# Minibinder replacements against a carboxypeptidase regulatory-like domain-containing protein

The target was a carboxypeptidase regulatory-like domain-containing protein from Bacteroidota.

Target sequence, possibly a single domain: MKAKIRKTGIMFLAAVALSSCTKNDDIGVPEAEKGYATGKVVDTKGDPIAGAKIVLENTVYYASYITGSTNDKGSYKIKVQQGSWKALATLEKEYNGQTYLVSLHPDRTESFTEEGVVCNFVWKLEGRDPVNGLSFYGGLIRVAEEYDDNYPNLDLNDVELILTPDGPLIDGSEGKTLKLHTNDKYWDQYHEIKDIPIGRYRVTAVLKEGNTPLRIKDRYADGELLPELQLNFTPEDYNLPGCSASIAIGY

Starting binder: MEELEKYLESIKNSYLYKSRLYTASREYFIENGIDPDEADFLAKEVIEAPSHEEALEKIKEIVEEARRQ

In silico complex, binder last:
Amino acid sequence: MKAKIRKTGIMFLAAVALSSCTKNDDIGVPEAEKGYATGKVVDTKGDPIAGAKIVLENTVYYASYITGSTNDKGSYKIKVQQGSWKALATLEKEYNGQTYLVSLHPDRTESFTEEGVVCNFVWKLEGRDPVNGLSFYGGLIRVAEEYDDNYPNLDLNDVELILTPDGPLIDGSEGKTLKLHTNDKYWDQYHEIKDIPIGRYRVTAVLKEGNTPLRIKDRYADGELLPELQLNFTPEDYNLPGCSASIAIGY
Amino acid sequence: MEELEKYLESIKNSYLYKSRLYTASREYFIENGIDPDEADFLAKEVIEAPSHEEALEKIKEIVEEARRQ
């Protein structure tokens, strides 16, 4: 049949001439390839990340996972065995003399099978981690008041904490000065400040009323409170994602 | 405690088990009145437990001790 031949011939011609130039339709839709988990990993600017670690964890069997990594184009392709799996990704980043392990943000979290999946990841400096809904991408600061018999007890509800970036953030970005108060979106009732973009900060504190200067230090450092603290987040131990700092504020 | 046990059971096979255990136990300790820095220390001790069951027992002991004080 001529029409059938023309269609086939077009496909064959498009293979010859295959020509068929018109694979444009396919360009716009990333499709899963049966038997594989695939995707791309990009940084905060949308540029590819090479060497990101991808883990497919089995949803049923203990300690059963398949690992892979992204190539120099930020792409990965991992053969998926029979079963039910979820994808996650991490990145090791050297920053200011320390190695940080950061979780990468997935575009999907549902489980998948050997039928395949496309799962992309992006590095985010802040936001809730959907893989671990109790975690955030930013660093954690624990805040305590420093007691001194020579001064009234400090009420942290009266404090404005000011974080000024001291050089680029972990992704190379400039960052922003943060002014933090209890019960804002960061500083909870237990005096944990969550989801601070990982960076080095100059930290100062004032009383909200009148901007009276307070003093600050690393909670566990020896010595006196000072007008300013250079804060570095400490990477978590045990190959865990995340980082934290503990500070003390007083008069 | 029942909700925490249910959650931890659901994630005990995860590649990120230690991270999720640390985070969940730390937050549970804080909600039960433990100072956040002490809670952080205690959560790091919980993830050193040799098994899921021993981690749960450690969490229960910590919270029971905190409630007695």

All structures and effects on binding were computed rather than measured, and are presumably reasonable guesses.

## p.Ser14Val, p.Tyr15Gln and p.Arg26Val

The binder with these replacements was predicted to be a far weaker hit than the starting design, which remained the running best. Originally, binder Ser14 hydrogen-bonded to target Glu57, and its loop neighbour Tyr15 hydrogen-bonded to target Lys53 while resting against Val55, Glu57, Tyr65 and Leu88. Arg26, in binder helix 2, formed a salt bridge with target Glu192. The variant had no reliable pose, and any of the replacements could have been responsible.

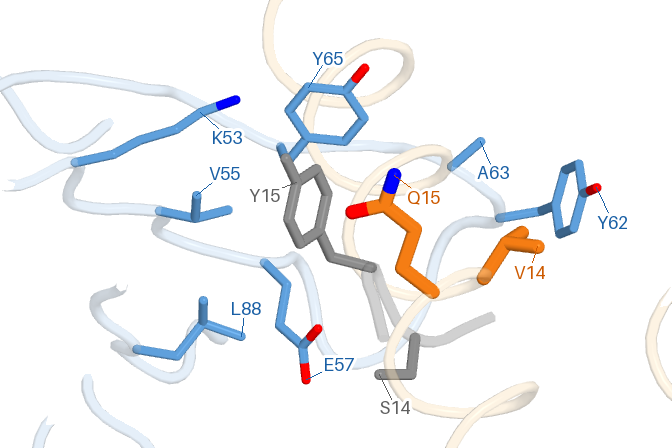
p.Tyr15Gln and p.Ser14Val overlaid on the earlier pose, with old side chains gray, new ones orange and target residues, including Lys53, Glu57 and Tyr65, blue. Only one of the repeated predictions is pictured each time, with dashes for its possible hydrogen bonds; the description keeps to bonds found in a majority of the models.

## p.Lys12Gln and p.Tyr15Leu

With the running best as the baseline, this pair lowered predicted affinity. Binder Lys12 had only grazed target Tyr62, so losing Tyr15 seemed the likelier cause: leucine is hydrophobic but lacks the ring and the hydroxyl that can reach target Lys53. The design could not be placed confidently.

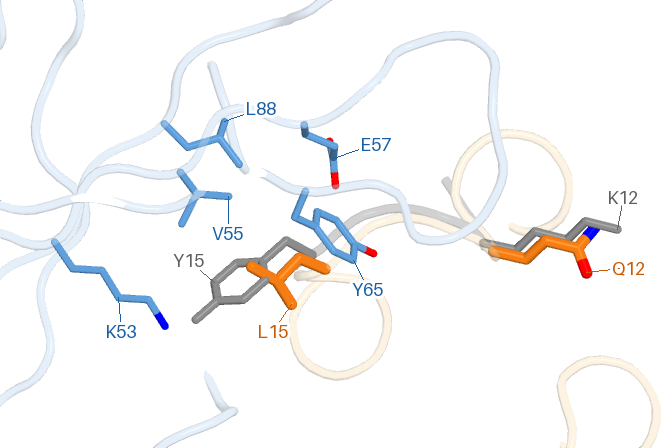
p.Tyr15Leu and p.Lys12Gln with target Lys53, Val55, Tyr65 and Leu88.

## p.Arg26Gln and p.Asp35Leu

This set underperformed the running best by a wide computed margin. Binder Arg26 had paired with target Glu192, and binder Asp35, in a loop, with target Arg219. Removing both charges plausibly explained why no dependable pose emerged.

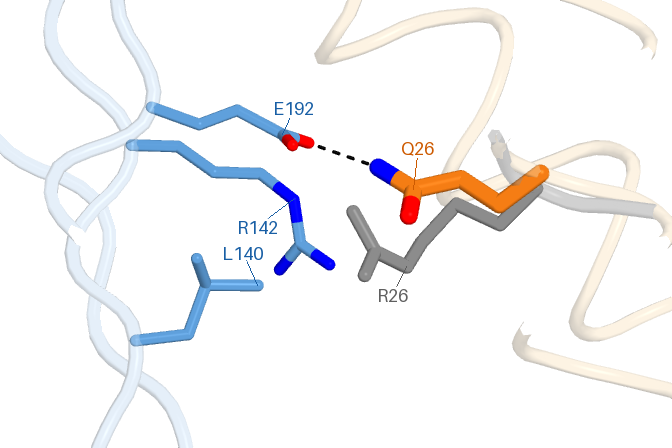
p.Arg26Gln with target Leu140, Arg142 and Glu192.

## p.Arg26Trp

When p.Arg26Trp was applied alone, contact with the target was expected to weaken greatly. The binder's placement became uncertain, probably because a bulky, neutral ring could not replace the salt bridge to target Glu192.

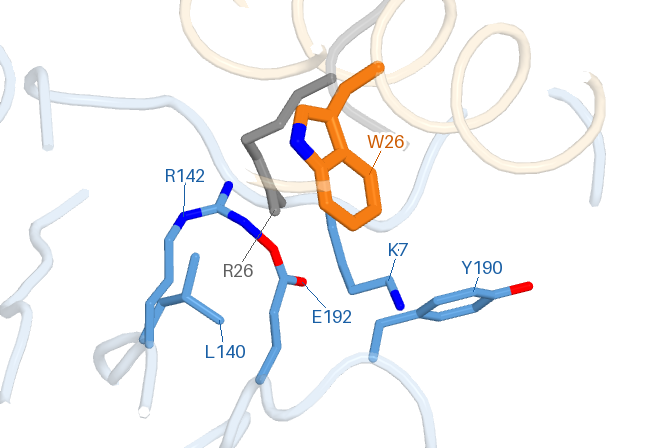
p.Arg26Trp with target Arg142, Tyr190 and Glu192.

## p.Asp37Trp and p.Asp40Trp

Had these replacements been adopted, the target would have been held far more weakly, according to the prediction. In binder helix 3, Asp37 had formed salt bridges with target Arg142 and Arg219 and hydrogen bonds with Tyr220 and Ser246. Binder Asp40 had also paired with target Arg142. The tryptophans gave no credible pose, suggesting that this basic patch suited small, acidic side chains.

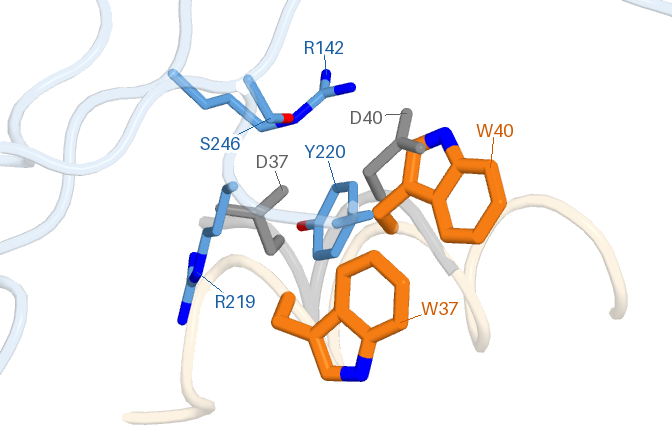
p.Asp37Trp and p.Asp40Trp with target Arg142, Arg219, Tyr220 and Ser246.

## p.Asn13Asp

The binder with p.Asn13Asp was a weaker predicted hit than the running best. Asn13, in a binder loop, had lain against target Tyr62. Aspartate has nearly the same shape, so the cost may have come from putting a negative charge beside an aromatic ring, although the new pose was too uncertain to show this.

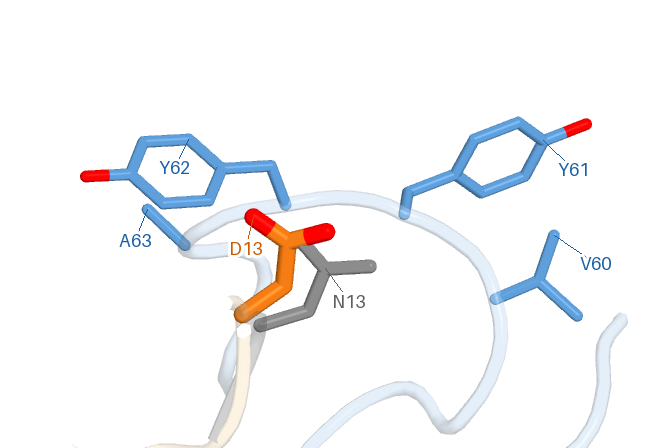
p.Asn13Asp overlaid on the earlier pose, with target Val60, Tyr61, Tyr62 and Ala63.

## p.Asn13Asp, p.Ala24Leu and p.Ile30Glu

Relative to the running best, this combination sharply lowered modelled affinity. In binder helix 2, Ala24 had just brushed target Leu134, while Ile30 had packed against target Tyr190 and Glu192. The decline exceeded that of p.Asn13Asp alone, perhaps because the new glutamate repelled target Glu192. With no trustworthy pose, crowding by the leucine remained possible too.

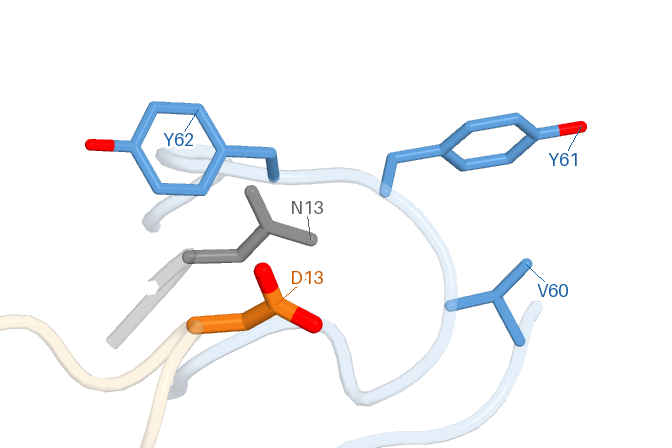
p.Asn13Asp with target Val60, Tyr61 and Tyr62.

## p.Lys18Ala and p.Ile30Lys

This set outperformed the running best in the prediction, and both replacements were carried forward. Binder Lys30 kept the packing against target Tyr190 and Glu192 and added salt bridges to Asp188 and Glu192, though binder Glu27 now lay near the like-charged target Glu192. Binder position 18 only skimmed target Leu240 before and after. Lysine's hydrocarbon stem and positive tip at position 30 were therefore the likelier, though unproven, source of the gain.

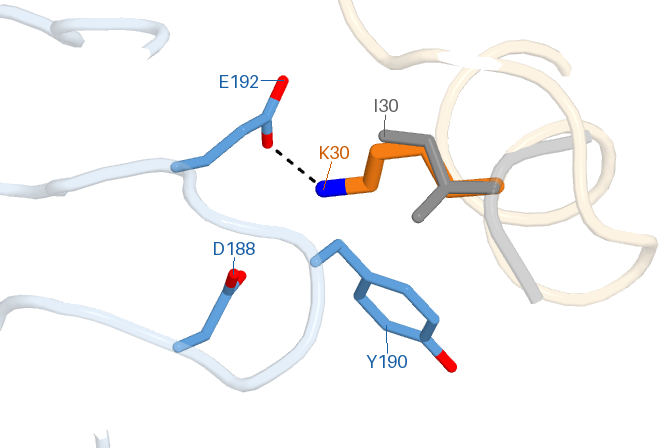
p.Ile30Lys with target Asp188, Tyr190 and Glu192.

## p.Ser19Gln and p.Asp37Val

With these replacements applied, binding was expected to weaken markedly. Ser19, in binder helix 2, had hydrogen-bonded to target Asn132. Valine at binder position 37 could supply neither the salt bridges to target Arg142 and Arg219 nor the hydrogen bond to Ser246. The pose was unresolved, again consistent with a need for aspartate there.

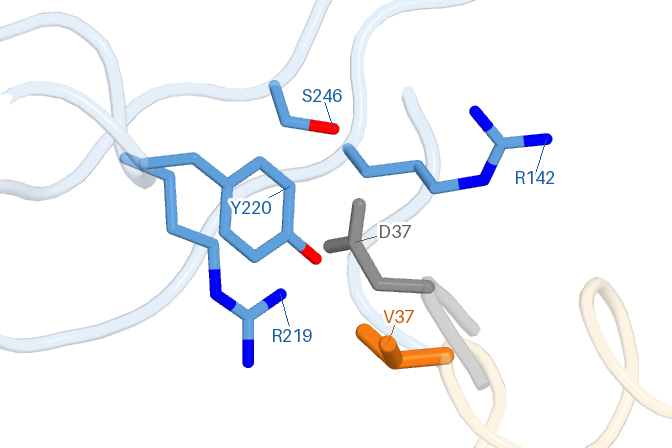
p.Asp37Val with target Arg142, Arg219, Tyr220 and Ser246.

## p.Asn13Val and p.Arg26Tyr

This design was predicted to hold the target far more weakly than the running best. Binder Val13 still rested on target Tyr62. Binder Tyr26 packed against and hydrogen-bonded to target Arg142 and Glu192, but the arginine's salt bridge was gone, as was that between binder Lys30 and target Asp188. Neutral contacts apparently did not make up for charge pairing.

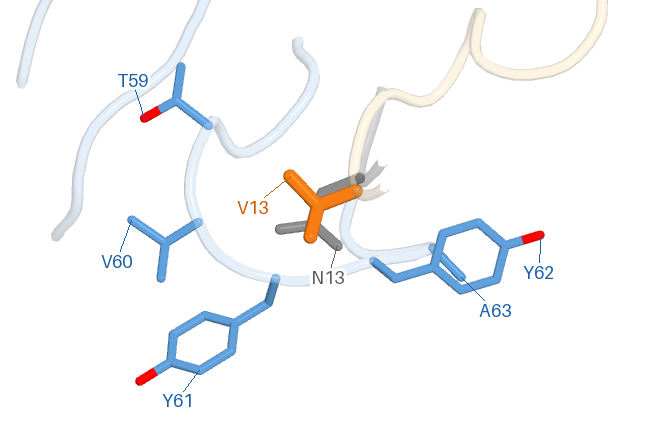
p.Asn13Val with target Thr59 through Ala63, including Tyr62.

## p.Tyr15Val, p.Glu31Gln and p.Asp35Pro

The binder with this trio was modelled as a much weaker hit than the running best. Glu31, in binder helix 2, had scarcely reached target Tyr190. More probably the damage came from removing the ring that lay on target Val55, Tyr65 and Leu88, or the charge facing target Arg219. No reliable pose was available to distinguish them.

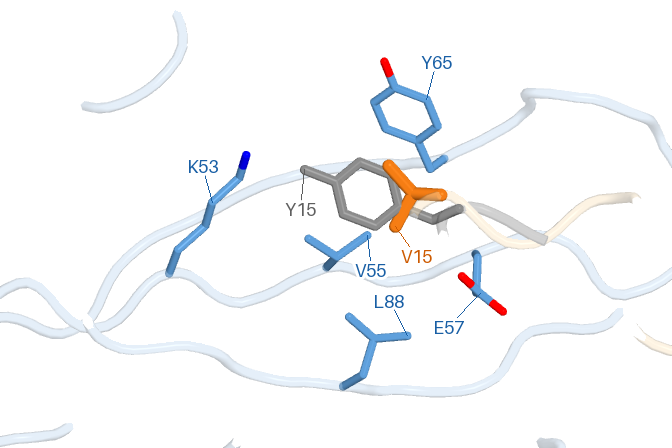
p.Tyr15Val with target Lys53, Val55, Tyr65 and Leu88.

## p.Asn13Thr, p.Arg20Phe and p.Glu48Lys

Against the running best, these replacements raised predicted affinity, and all were kept. Binder Thr13 preserved the contact with target Tyr62. In helix 2, binder Phe20 traded a hydrogen bond to the backbone of target Val131 for packing against Val131 and Asn132. In helix 3, binder Lys48 stayed against target Tyr238 without the glutamate's hydrogen bond. Target Asn132 also switched its hydrogen bond from binder Ser19 to Thr23. Covering an exposed valine with a ring may have helped, but no replacement was tested alone.

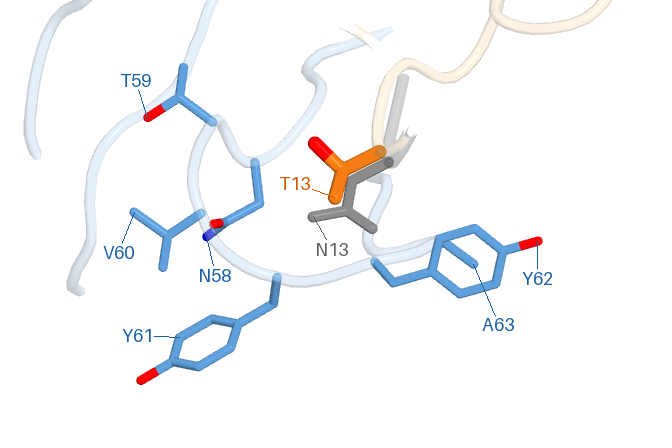
p.Asn13Thr with target Asn58 through Ala63, including Tyr61 and Tyr62.

## p.Glu2Asp, p.Tyr7Leu and p.Tyr15Glu

This set was computed to underperform the running best. In binder helix 1, position 2 made no lasting contact either way, and position 7 lost a marginal one with target Asn132. Binder Glu15 formed a salt bridge with target Lys53 and still met Val55 and Tyr65, but no longer packed against Glu57 or Leu88. Tyrosine's broad ring seemed worth more than that bridge and a new hydrogen bond from binder Lys48 to target Tyr238.

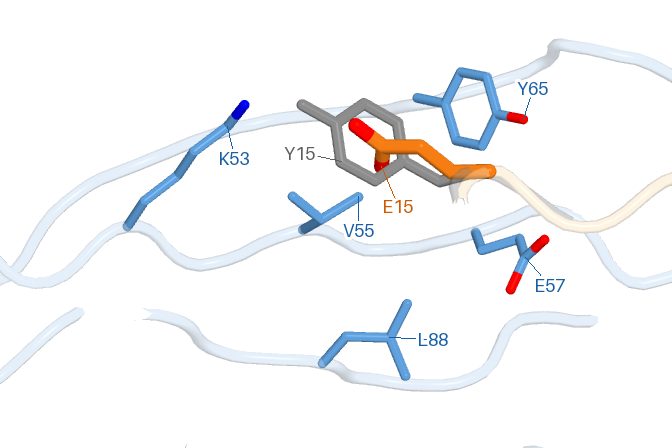
p.Tyr15Glu with target Lys53, Val55, Glu57, Tyr65 and Leu88.

## p.Glu27His

When p.Glu27His was applied, contact with the target was expected to strengthen, and this design became the running best. Glu27, in binder helix 2, had sat near the equally negative target Glu192. Binder His27 instead lay against target Leu134, which binder Thr23 ceased to pack against. Relief of repulsion probably contributed, perhaps alongside the ring's new contact.

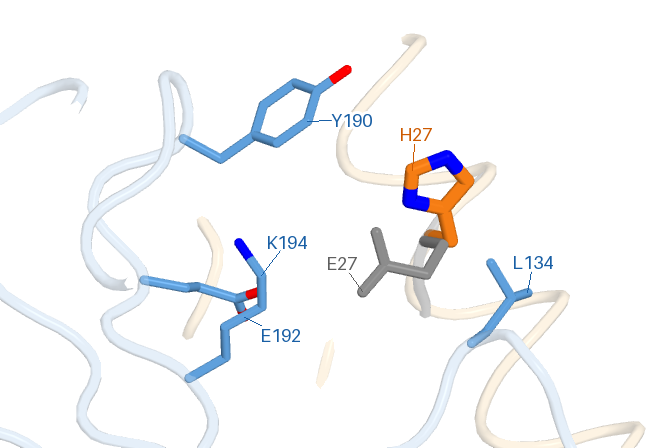
p.Glu27His with target Leu134, Tyr190, Glu192 and Lys194.

## p.Tyr7Asn and p.Lys30Leu

Adopting this pair was predicted to loosen the hold on the target greatly, so the running best stood. Binder Leu30 retained packing against target Tyr190 and Glu192 but lost the salt bridge to Glu192, and binder Asn7 made no steady contact. Binder Thr13 and Pro36 lost their packing against target Tyr61 and Tyr190, respectively, while binder Thr23 regained target Leu134. The result again suggested a role for positive charge at position 30, though an effect of losing binder Tyr7 could not be excluded.

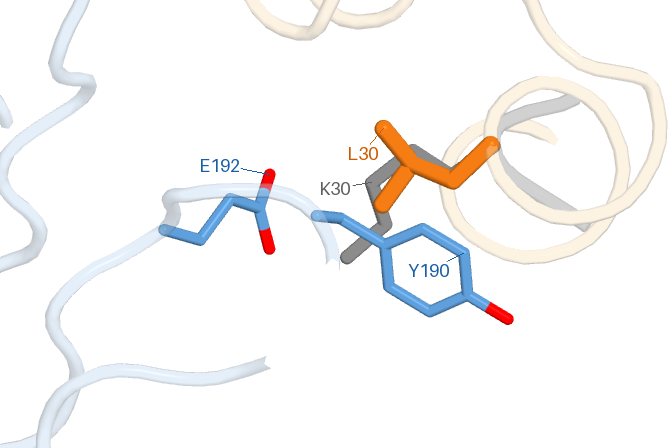
p.Lys30Leu with target Tyr190 and Glu192.

## p.Asn13Thr, p.Lys18Ala, p.Arg20Phe, p.Glu27His, p.Ile30Lys and p.Glu48Lys together

The best design overall combined these replacements. It was predicted to bind far better than the starting design, with a confidently modelled interface.

Final binder: MEELEKYLESIKTSYLYASFLYTASRHYFKENGIDPDEADFLAKEVIKAPSHEEALEKIKEIVEEARRQ

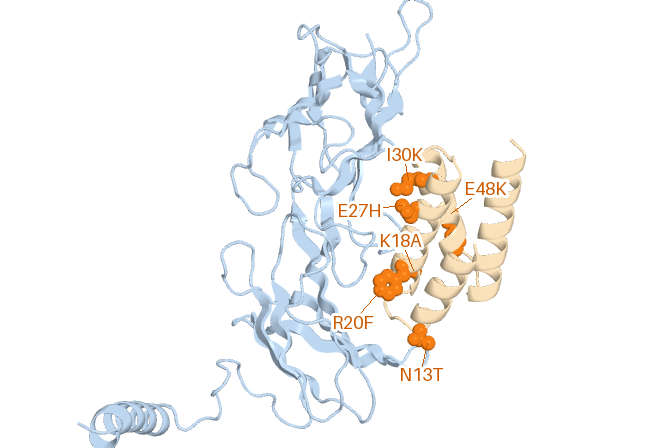
The final complex, with the target pale blue, the binder pale orange and the replaced side chains as orange spheres.

## What the predictions favored

The predictions favored matching the target's charges patch by patch. Binder Asp35, Asp37 and Asp40 faced the basic patch of target Arg142 and Arg219, while binder Arg26 and Lys30 supplied long, positive side chains for target Glu192. Binder Lys44 paired with target Glu236 but was never varied.

Elsewhere on the binder, they favored tyrosine at position 15, with its ring on target Val55, Tyr65 and Leu88 and its hydroxyl toward Lys53, and histidine at 27 beside target Leu134. A small, neutral polar residue at 13, phenylalanine at 20 and lysine at 48 fitted target Tyr62, Val131 and Tyr238, respectively, although those replacements were assessed only together.

The changes to avoid were acidic residues at binder positions 13, 27 and probably 30, removal of Tyr15, and neutral replacements at positions 26, 30, 35, 37 or 40. Much of that evidence came from combined replacements, and it was most direct for positions 13, 26 and 27.